# A nanobody against a bacterial nucleotidyltransferase domain

How can a binder grip a surface where hydrophobic side chains lie among charged ones and exposed backbone? It must cover the greasy parts without leaving buried polar groups short of partners. That is the problem posed by this site on a bacterial nucleotidyltransferase domain-containing protein. All structures and binding outcomes here come from computation, not measurement.

Target sequence: MDKQQAINLVRRYADVIRGQFPVRKVVLFGSYAHDTAHEYSDIDVAVLVEHIEGDLLDLEATLFRLGRGVDYRIEPVLREEGHDPSGLTAEILRTGHVVYSAV

Starting nanobody: QVQLVESGGGLVQAGGSLRLACIASGRTSSIKAMAWFRQAPGKEREFVAAIYWLTGFTYYGESVKGRFTISRDNAKNTVYLQMNRLKPEDTAVYFCAAATRPVGLGYLESEFDFWGQGTQVTVSS

Computed backbone of the complex, before any changes:
Amino acid sequence: MDKQQAINLVRRYADVIRGQFPVRKVVLFGSYAHDTAHEYSDIDVAVLVEHIEGDLLDLEATLFRLGRGVDYRIEPVLREEGHDPSGLTAEILRTGHVVYSAV
Amino acid sequence: QVQLVESGGGLVQAGGSLRLACIASGRTSSIKAMAWFRQAPGKEREFVAAIYWLTGFTYYGESVKGRFTISRDNAKNTVYLQMNRLKPEDTAVYFCAAATRPVGLGYLESEFDFWGQGTQVTVSS
Repeated sequence: MDKQQAINLVRRYADVIRGQFPVRKVVLFGSYAHDTAHEYSDIDVAVLVEHIEGDLLDLEATLFRLGRGVDYRIEPVLREEGHDPSGLTAEILRTGHVVYSAV
Repeated sequence: QVQLVESGGGLVQAGGSLRLACIASGRTSSIKAMAWFRQAPGKEREFVAAIYWLTGFTYYGESVKGRFTISRDNAKNTVYLQMNRLKPEDTAVYFCAAATRPVGLGYLESEFDFWGQGTQVTVSS
């Protein structure tokens, strides 16, 4: 699977999750964003919301479940826009491919 | 189609509390998000609060943040609005609304497909 096919899958994934989460951005990152992916590589996806409410593990489990309906390789992480003490979200935005952005 | 019926409105003194309920019926499985809007006399309808049906994410208008709480009971197809520390400026007709499509982060009234008839809330000083 090439990068454009991964982008198309992530775009479909973004459409699904927007019905359930107040999505700010959806970003393809990791090996597909860096053109180092191989046949069994995960499709790493960051889902950005303004703030996380409730149990993070349950919410990420919901994101995984919704991803299985699109492509089994989708591996989502849920991130808060504006709270990024590790700098991971900033790095994802700098190096990744933004597939969906709210207004 | 989806039908929405609000209840729980009334007269309350400033500083008091009130709890609104909205019962959804019909094709409720299509609901993505539920919201409360309000309209004071002579003003445009304004967003109050929203809740996503599956995940329970909530969002509040700035004028009610910290005072109002939206919640849901999916088994009863019901959404609640707990209104605390009420002020005279909260006086309005409160409408329940349902979206069957994803909503934007501005929670515009045009994004909500189905509406209740409203319930009056009056806060006396």

Numbering runs sequentially along each chain, not by an antibody scheme. Mutations always refer to the nanobody, and each trial modifies the current lead, initially the starting design.

## The loops around target Arg18 to Pro22

Trial 1. What does p.Lys32Asn do in CDR1?

Prediction: It outperforms the starting design in silico and becomes the current lead. Like lysine, asparagine rests against target Gly19, but it adds a hydrogen bond to target Gln20. That bond may help, as may replacing a long, charged chain with a compact one.

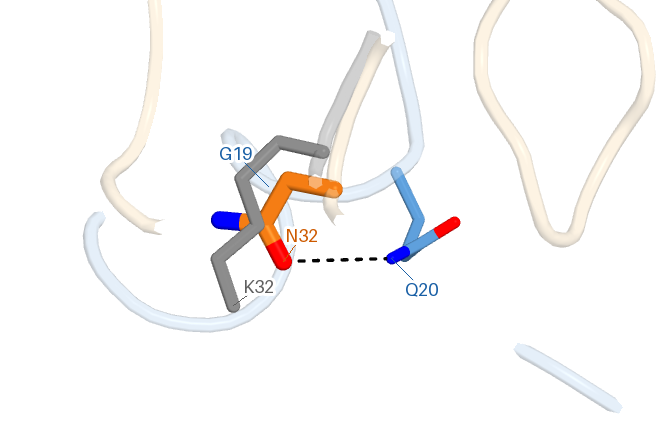
The p.Lys32Asn site beside target Gly19 and Gln20, with the old side chain gray, the new one orange and target residues blue. Dashes in these pictures mark polar contacts in a single prediction; only those that persist from model to model count as bonds in the text.

Trial 2. How does p.Tyr52Phe fare in CDR2?

Prediction: The effect is negative, so tyrosine stays. Both rings lie along target Gly19 through Pro22, but Leu54 loses touch with target Thr62, and Pro102 with target Gly19. The hydroxyl may help position the loops indirectly.

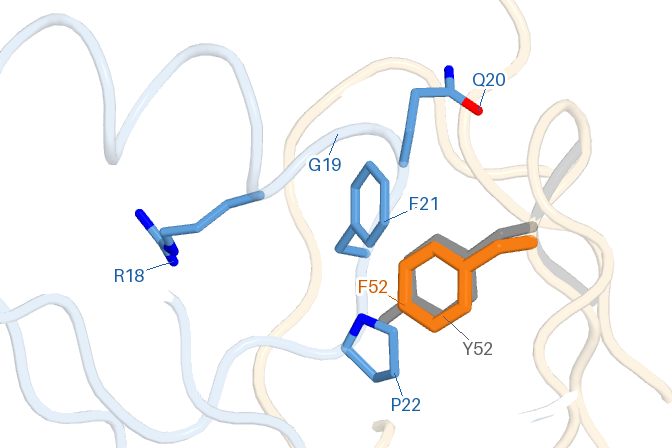
The p.Tyr52Phe site with target Arg18 through Pro22.

Trial 3. What follows from p.Gly104Asn/p.Glu111Asp in CDR3?

Prediction: The pair scores above the current lead and is carried forward. Asn104 hydrogen-bonds to target Arg18, where glycine had no lasting contact, while neither acid at 111 engages the target. Thr58 loses a hydrogen bond to target Glu53, and Pro102 leaves target Gly19. The new bond could help, but neither mutation is tested alone.

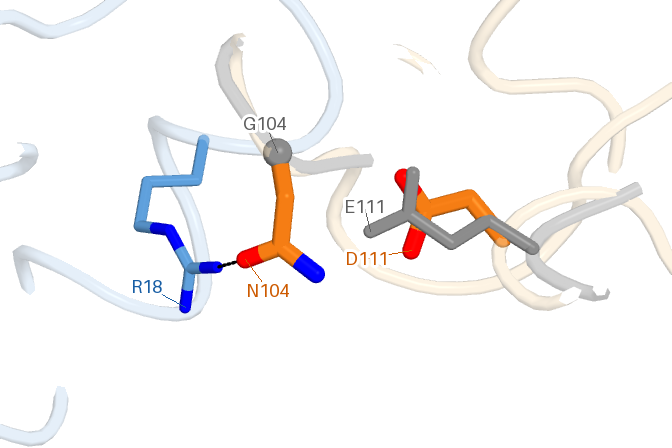
The p.Gly104Asn/p.Glu111Asp variant near target Arg18.

Trial 4. What happens with p.Asn32Leu?

Prediction: The effect is positive, and leucine joins the current lead. It keeps the contact with target Gly19 but gives up the hydrogen bond to target Gln20. The Thr58 and Pro102 interactions just lost both return. A nonpolar side chain of similar shape may sit better against the exposed glycine.

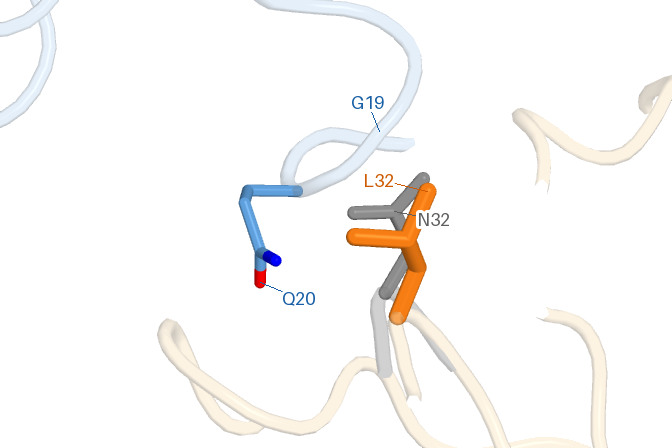
The p.Asn32Leu site with target Gly19 and Gln20.

## The edge near target Glu50 and Glu53

Trial 5. Does p.Tyr59Ala matter in CDR2?

Prediction: It outperforms the current lead in silico and is kept. Tyrosine only grazes target Glu50, alanine makes no lasting contact, and Tyr52 slips off target Gly19. These contacts do not explain the gain.

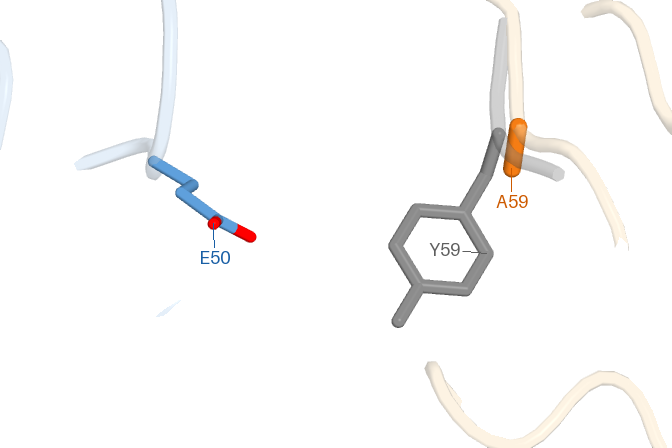
The p.Tyr59Ala site near target Glu50.

Trial 6. How does p.Thr58Val/p.Tyr107Ile, spanning CDR2 and CDR3, compare?

Prediction: It scores below the current lead and is dropped. Thr58 hydrogen-bonds to target Glu53 through backbone and side chain, whereas valine, lacking a hydroxyl, merely brushes it. Ile107 loses tyrosine's faint contact with target Pro22, and Phe57 pulls away from target Ile52 and Glu53. Tyr52 gains target Gly19 and Leu105 gains target Val23. The lost bonds are a plausible cause, though the mutations are not separated.

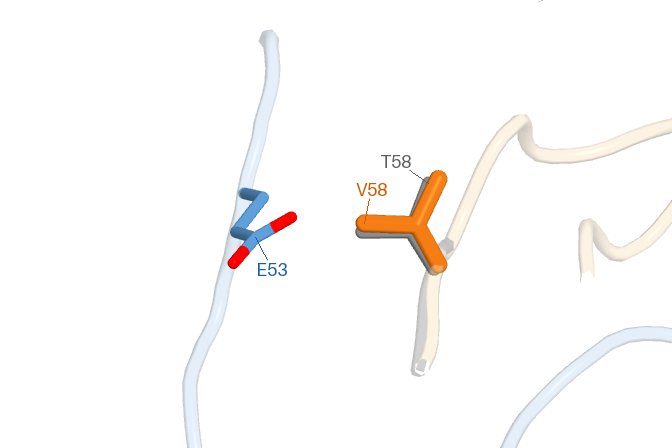
The p.Thr58Val site with target Glu53.

## CDR1 against target Gly19

Trial 7. What does p.Leu32Asn do in this background?

Prediction: It underperforms in silico, so leucine remains. Asparagine still meets target Gly19 and restores the hydrogen bond to target Gln20, while Tyr52 gains contact with that glycine and Pro102 loses it. As in trial 4, an extra hydrogen bond does not ensure stronger predicted binding.

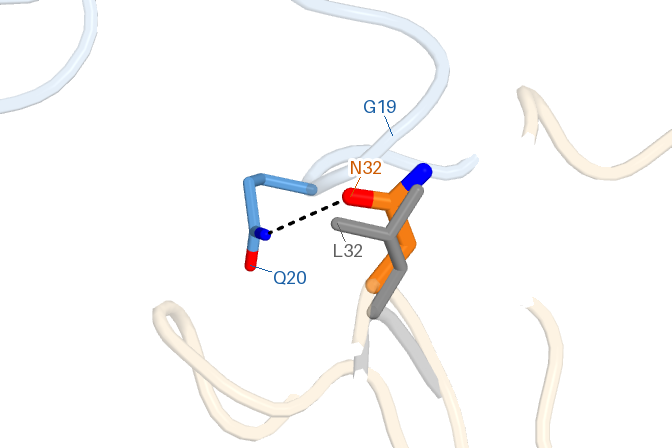
The p.Leu32Asn site with target Gly19 and Gln20.

Trial 8. And what of the isomer swap p.Leu32Ile?

Prediction: The effect is strongly negative, and it is discarded. Both residues touch target Gly19, so contacts offer no explanation. Isoleucine branches nearer the backbone than leucine or asparagine, which may crowd the loop.

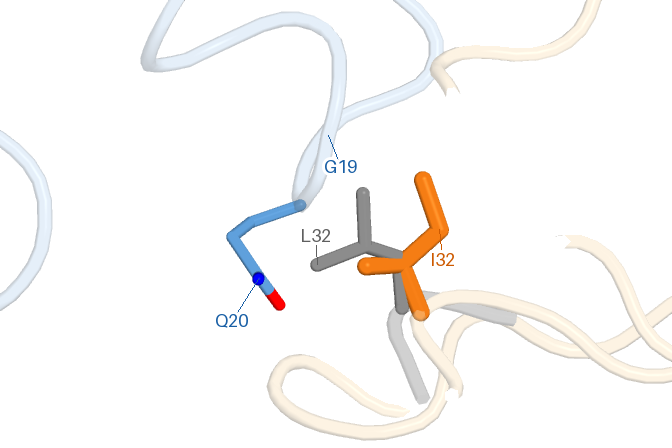
The p.Leu32Ile site with target Gly19 and Gln20.

## CDR2 and CDR3 around target Pro22

Trial 9. What comes of p.Leu108Glu in CDR3?

Prediction: It scores about level with the current lead and is not adopted. Neither side chain holds a contact with the target, which probably explains why the charge is tolerated.

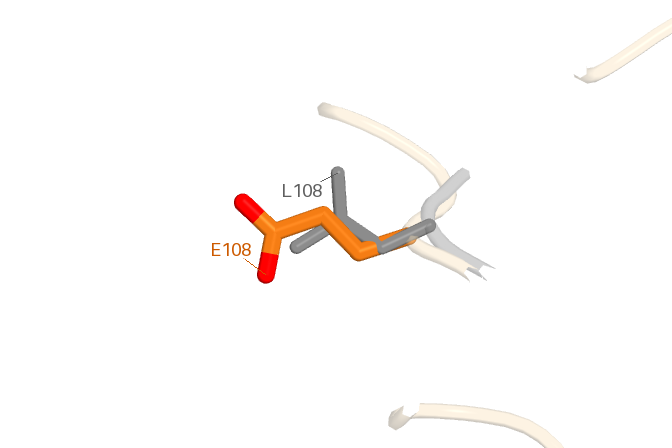
The p.Leu108Glu site, with no target residue close enough to draw.

Trial 10. How does p.Leu105Tyr perform in CDR3?

Prediction: It scores far below the current lead and is set aside. Tyrosine keeps leucine's contacts with target Pro22, Arg24 and Ala102, and also reaches and hydrogen-bonds to target Glu50. The added contacts do not explain the drop, but the rigid ring may fit poorly.

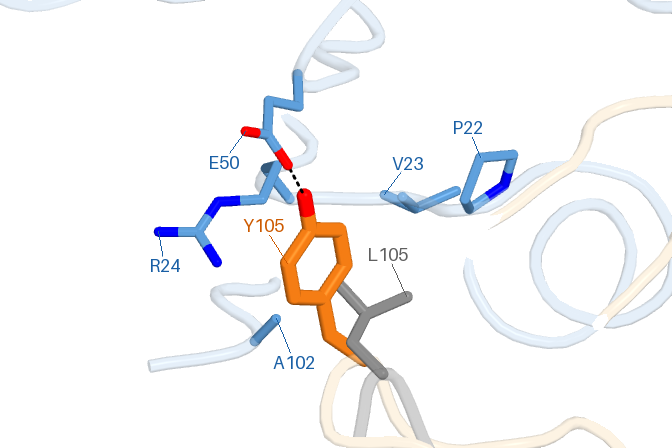
The p.Leu105Tyr site with target Pro22, Val23, Arg24, Glu50 and Ala102.

Trial 11. What is the effect of p.Trp53Leu/p.Arg101Gly, in CDR2 and CDR3?

Prediction: It is roughly neutral, and the current lead stands. Position 53 loses a glancing contact with target Gln20, while 101 gains one with target Gly19. Nanobody Val103 forms a backbone hydrogen bond with target Arg18 as Leu54 loses its own to target Gln20. Tyr52 replaces Pro102 against target Gly19, and Leu105 reaches target Val23. Gains and losses may cancel.

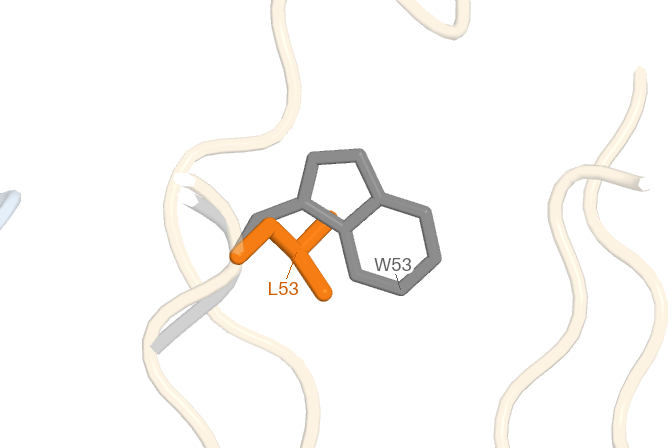
The p.Trp53Leu site, with no target residue close enough to draw.

Trial 12. Where does p.Tyr52Leu rank?

Prediction: It underperforms heavily in silico and is not kept. Leucine meets target Gln20, Phe21 and Pro22 as tyrosine does, but Leu32 loses target Gly19. Together with trial 2, this suggests that both the flat ring and its hydroxyl help seat the loops.

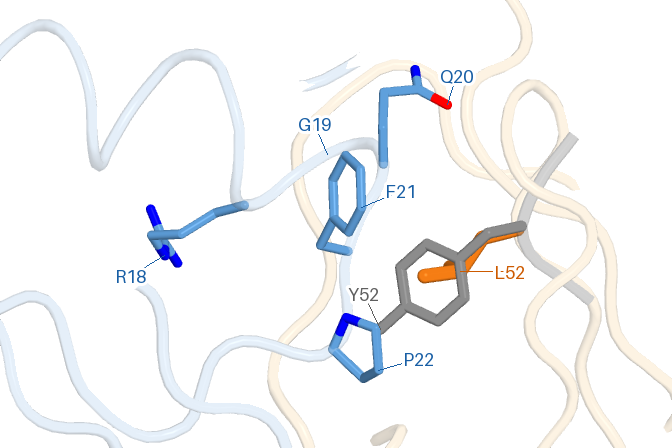
The p.Tyr52Leu site with target Arg18 through Pro22.

Trial 13. What does p.Phe57Leu/p.Leu105Gln do across CDR2 and CDR3?

Prediction: The effect is strongly negative, so both are dropped. Leu57 retains target Phe21, Pro22 and Leu59 but, unlike phenylalanine, misses target Val49, Ile52 and Glu53. Gln105 keeps target Pro22 and Ala102, trading target Arg24 for Val23. Thr58 settles against target Glu53, and nanobody Lys65 forms a salt bridge with target Glu50. Reduced hydrophobic cover at either mutated position could be responsible.

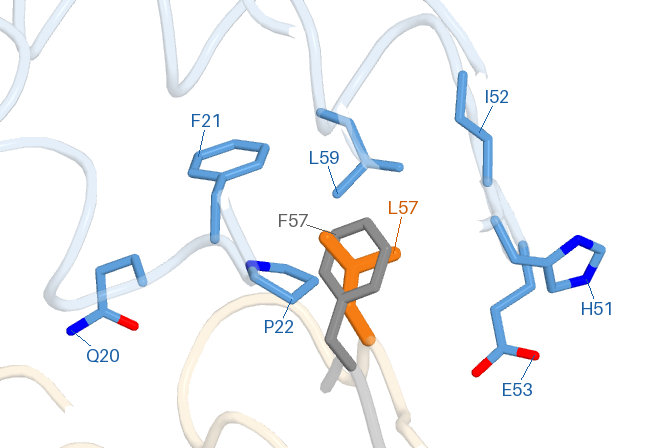
The p.Phe57Leu site with target Gln20 to Pro22, His51 to Glu53, and Leu59.

Trial 14. How about p.Leu105Glu?

Prediction: It scores far below the current lead, which is retained. Glutamate forms a salt bridge with target Arg24 but abandons target Pro22 and Ala102 and lies near the like charge of target Glu50. Lost packing and repulsion probably outweigh the ion pair.

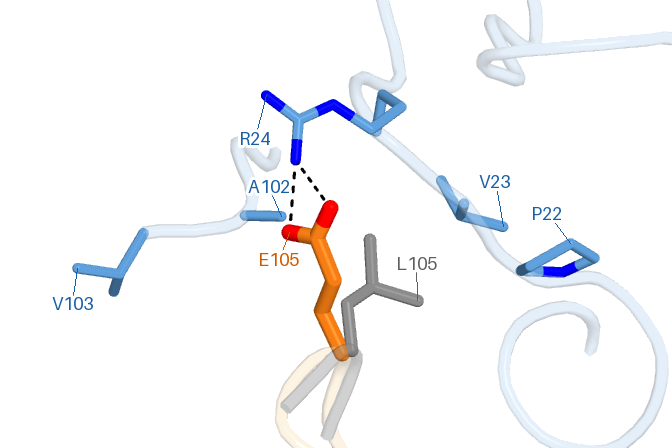
The p.Leu105Glu site with target Pro22 to Arg24, Ala102 and Val103.

## The rim and the patch by target Arg24

Trial 15. What does p.Leu54Glu bring to CDR2?

Prediction: It performs about the same in silico, and leucine stays. Leucine touches target Gln20 and Thr62, its backbone hydrogen-bonding to the glutamine. Glutamate also touches and hydrogen-bonds to that glutamine, but exchanges the threonine contact for a salt bridge with target Arg65. The trade appears even.

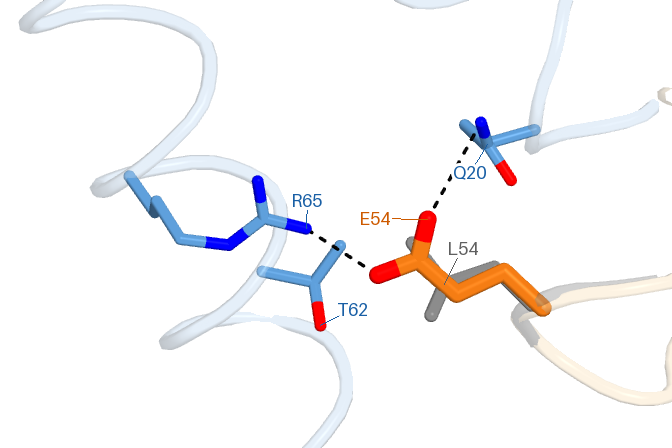
The p.Leu54Glu site with target Gln20, Thr62 and Arg65.

Trial 16. How does p.Gly56Ser/p.Asn104Gln, in CDR2 and CDR3, turn out?

Prediction: The effect is negative, and the pair is left behind. Serine skims target Glu53 just as glycine does. Asn104 by now only brushes target Arg18, and glutamine loses even that. Such small contact changes explain little, though either mutation might alter loop shape.

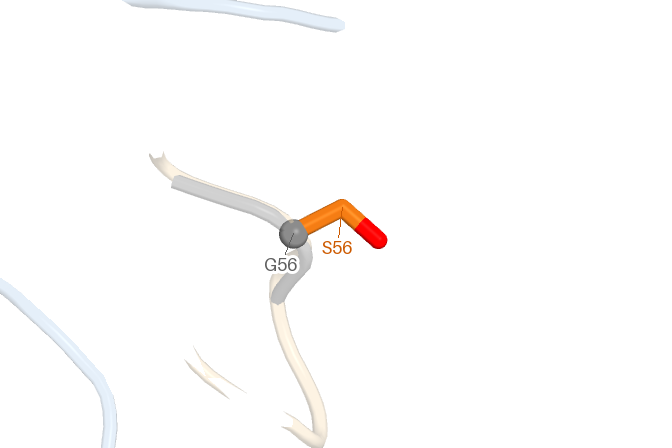
The p.Gly56Ser site, with no target residue close enough to draw.

Trial 17. What results from p.Leu105Val?

Prediction: It underperforms by a wide margin in silico and is not adopted. Valine keeps target Pro22 and Arg24 but falls short of target Ala102. Given the other substitutions here, the patch seems to need leucine's length and shape as well as its nonpolar character.

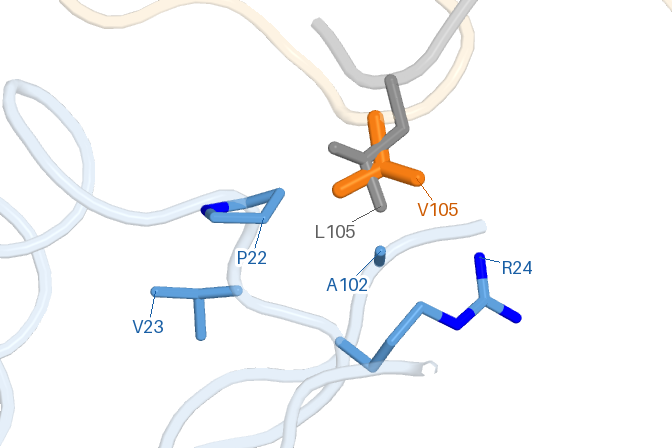
The p.Leu105Val site with target Pro22, Val23, Arg24 and Ala102.

## What this target wants

The best design is the lead from trial 5, carrying p.Lys32Leu/p.Tyr59Ala/p.Gly104Asn/p.Glu111Asp. It scores far above the start in silico, and its interface is predicted with confidence.

Final nanobody: QVQLVESGGGLVQAGGSLRLACIASGRTSSILAMAWFRQAPGKEREFVAAIYWLTGFTAYGESVKGRFTISRDNAKNTVYLQMNRLKPEDTAVYFCAAATRPVNLGYLESDFDFWGQGTQVTVSS

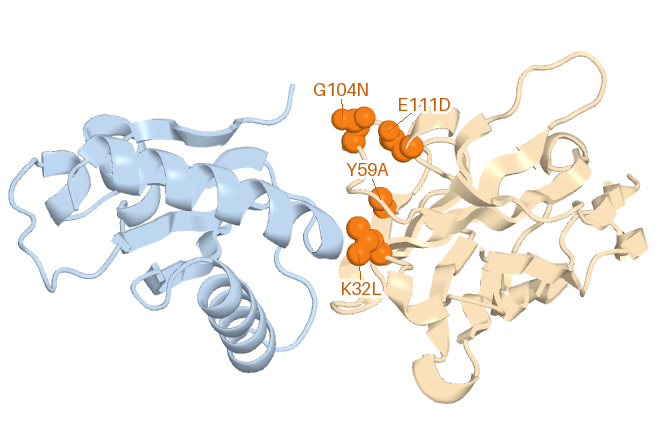
The final complex, with the target pale blue, the nanobody pale orange and side chains that differ from the start as orange spheres.

The predictions favor an interface centered on target Gly19 through Pro22. Leu32 and Pro102 cover the glycine, Tyr52 lies along the next residues, and Leu54 and Thr55 hydrogen-bond to target Gln20. Leu105 spans target Pro22, Arg24 and Ala102. Keeping the broad ring of Phe57 and the hydroxyl of Thr58 toward target Glu53 also looks prudent, although each is changed only alongside another mutation.

Away from this core, the predictions favor alanine over tyrosine at 59, and Asn104 with Asp111 as a pair. Glutamate is tolerated at 54 and 108 without predicted benefit.

They disfavor isoleucine at 32, phenylalanine or leucine at 52, and bulkier, shorter or acidic replacements at 105. At the core, a close-fitting side chain appears to matter more for predicted binding than an added hydrogen bond or salt bridge.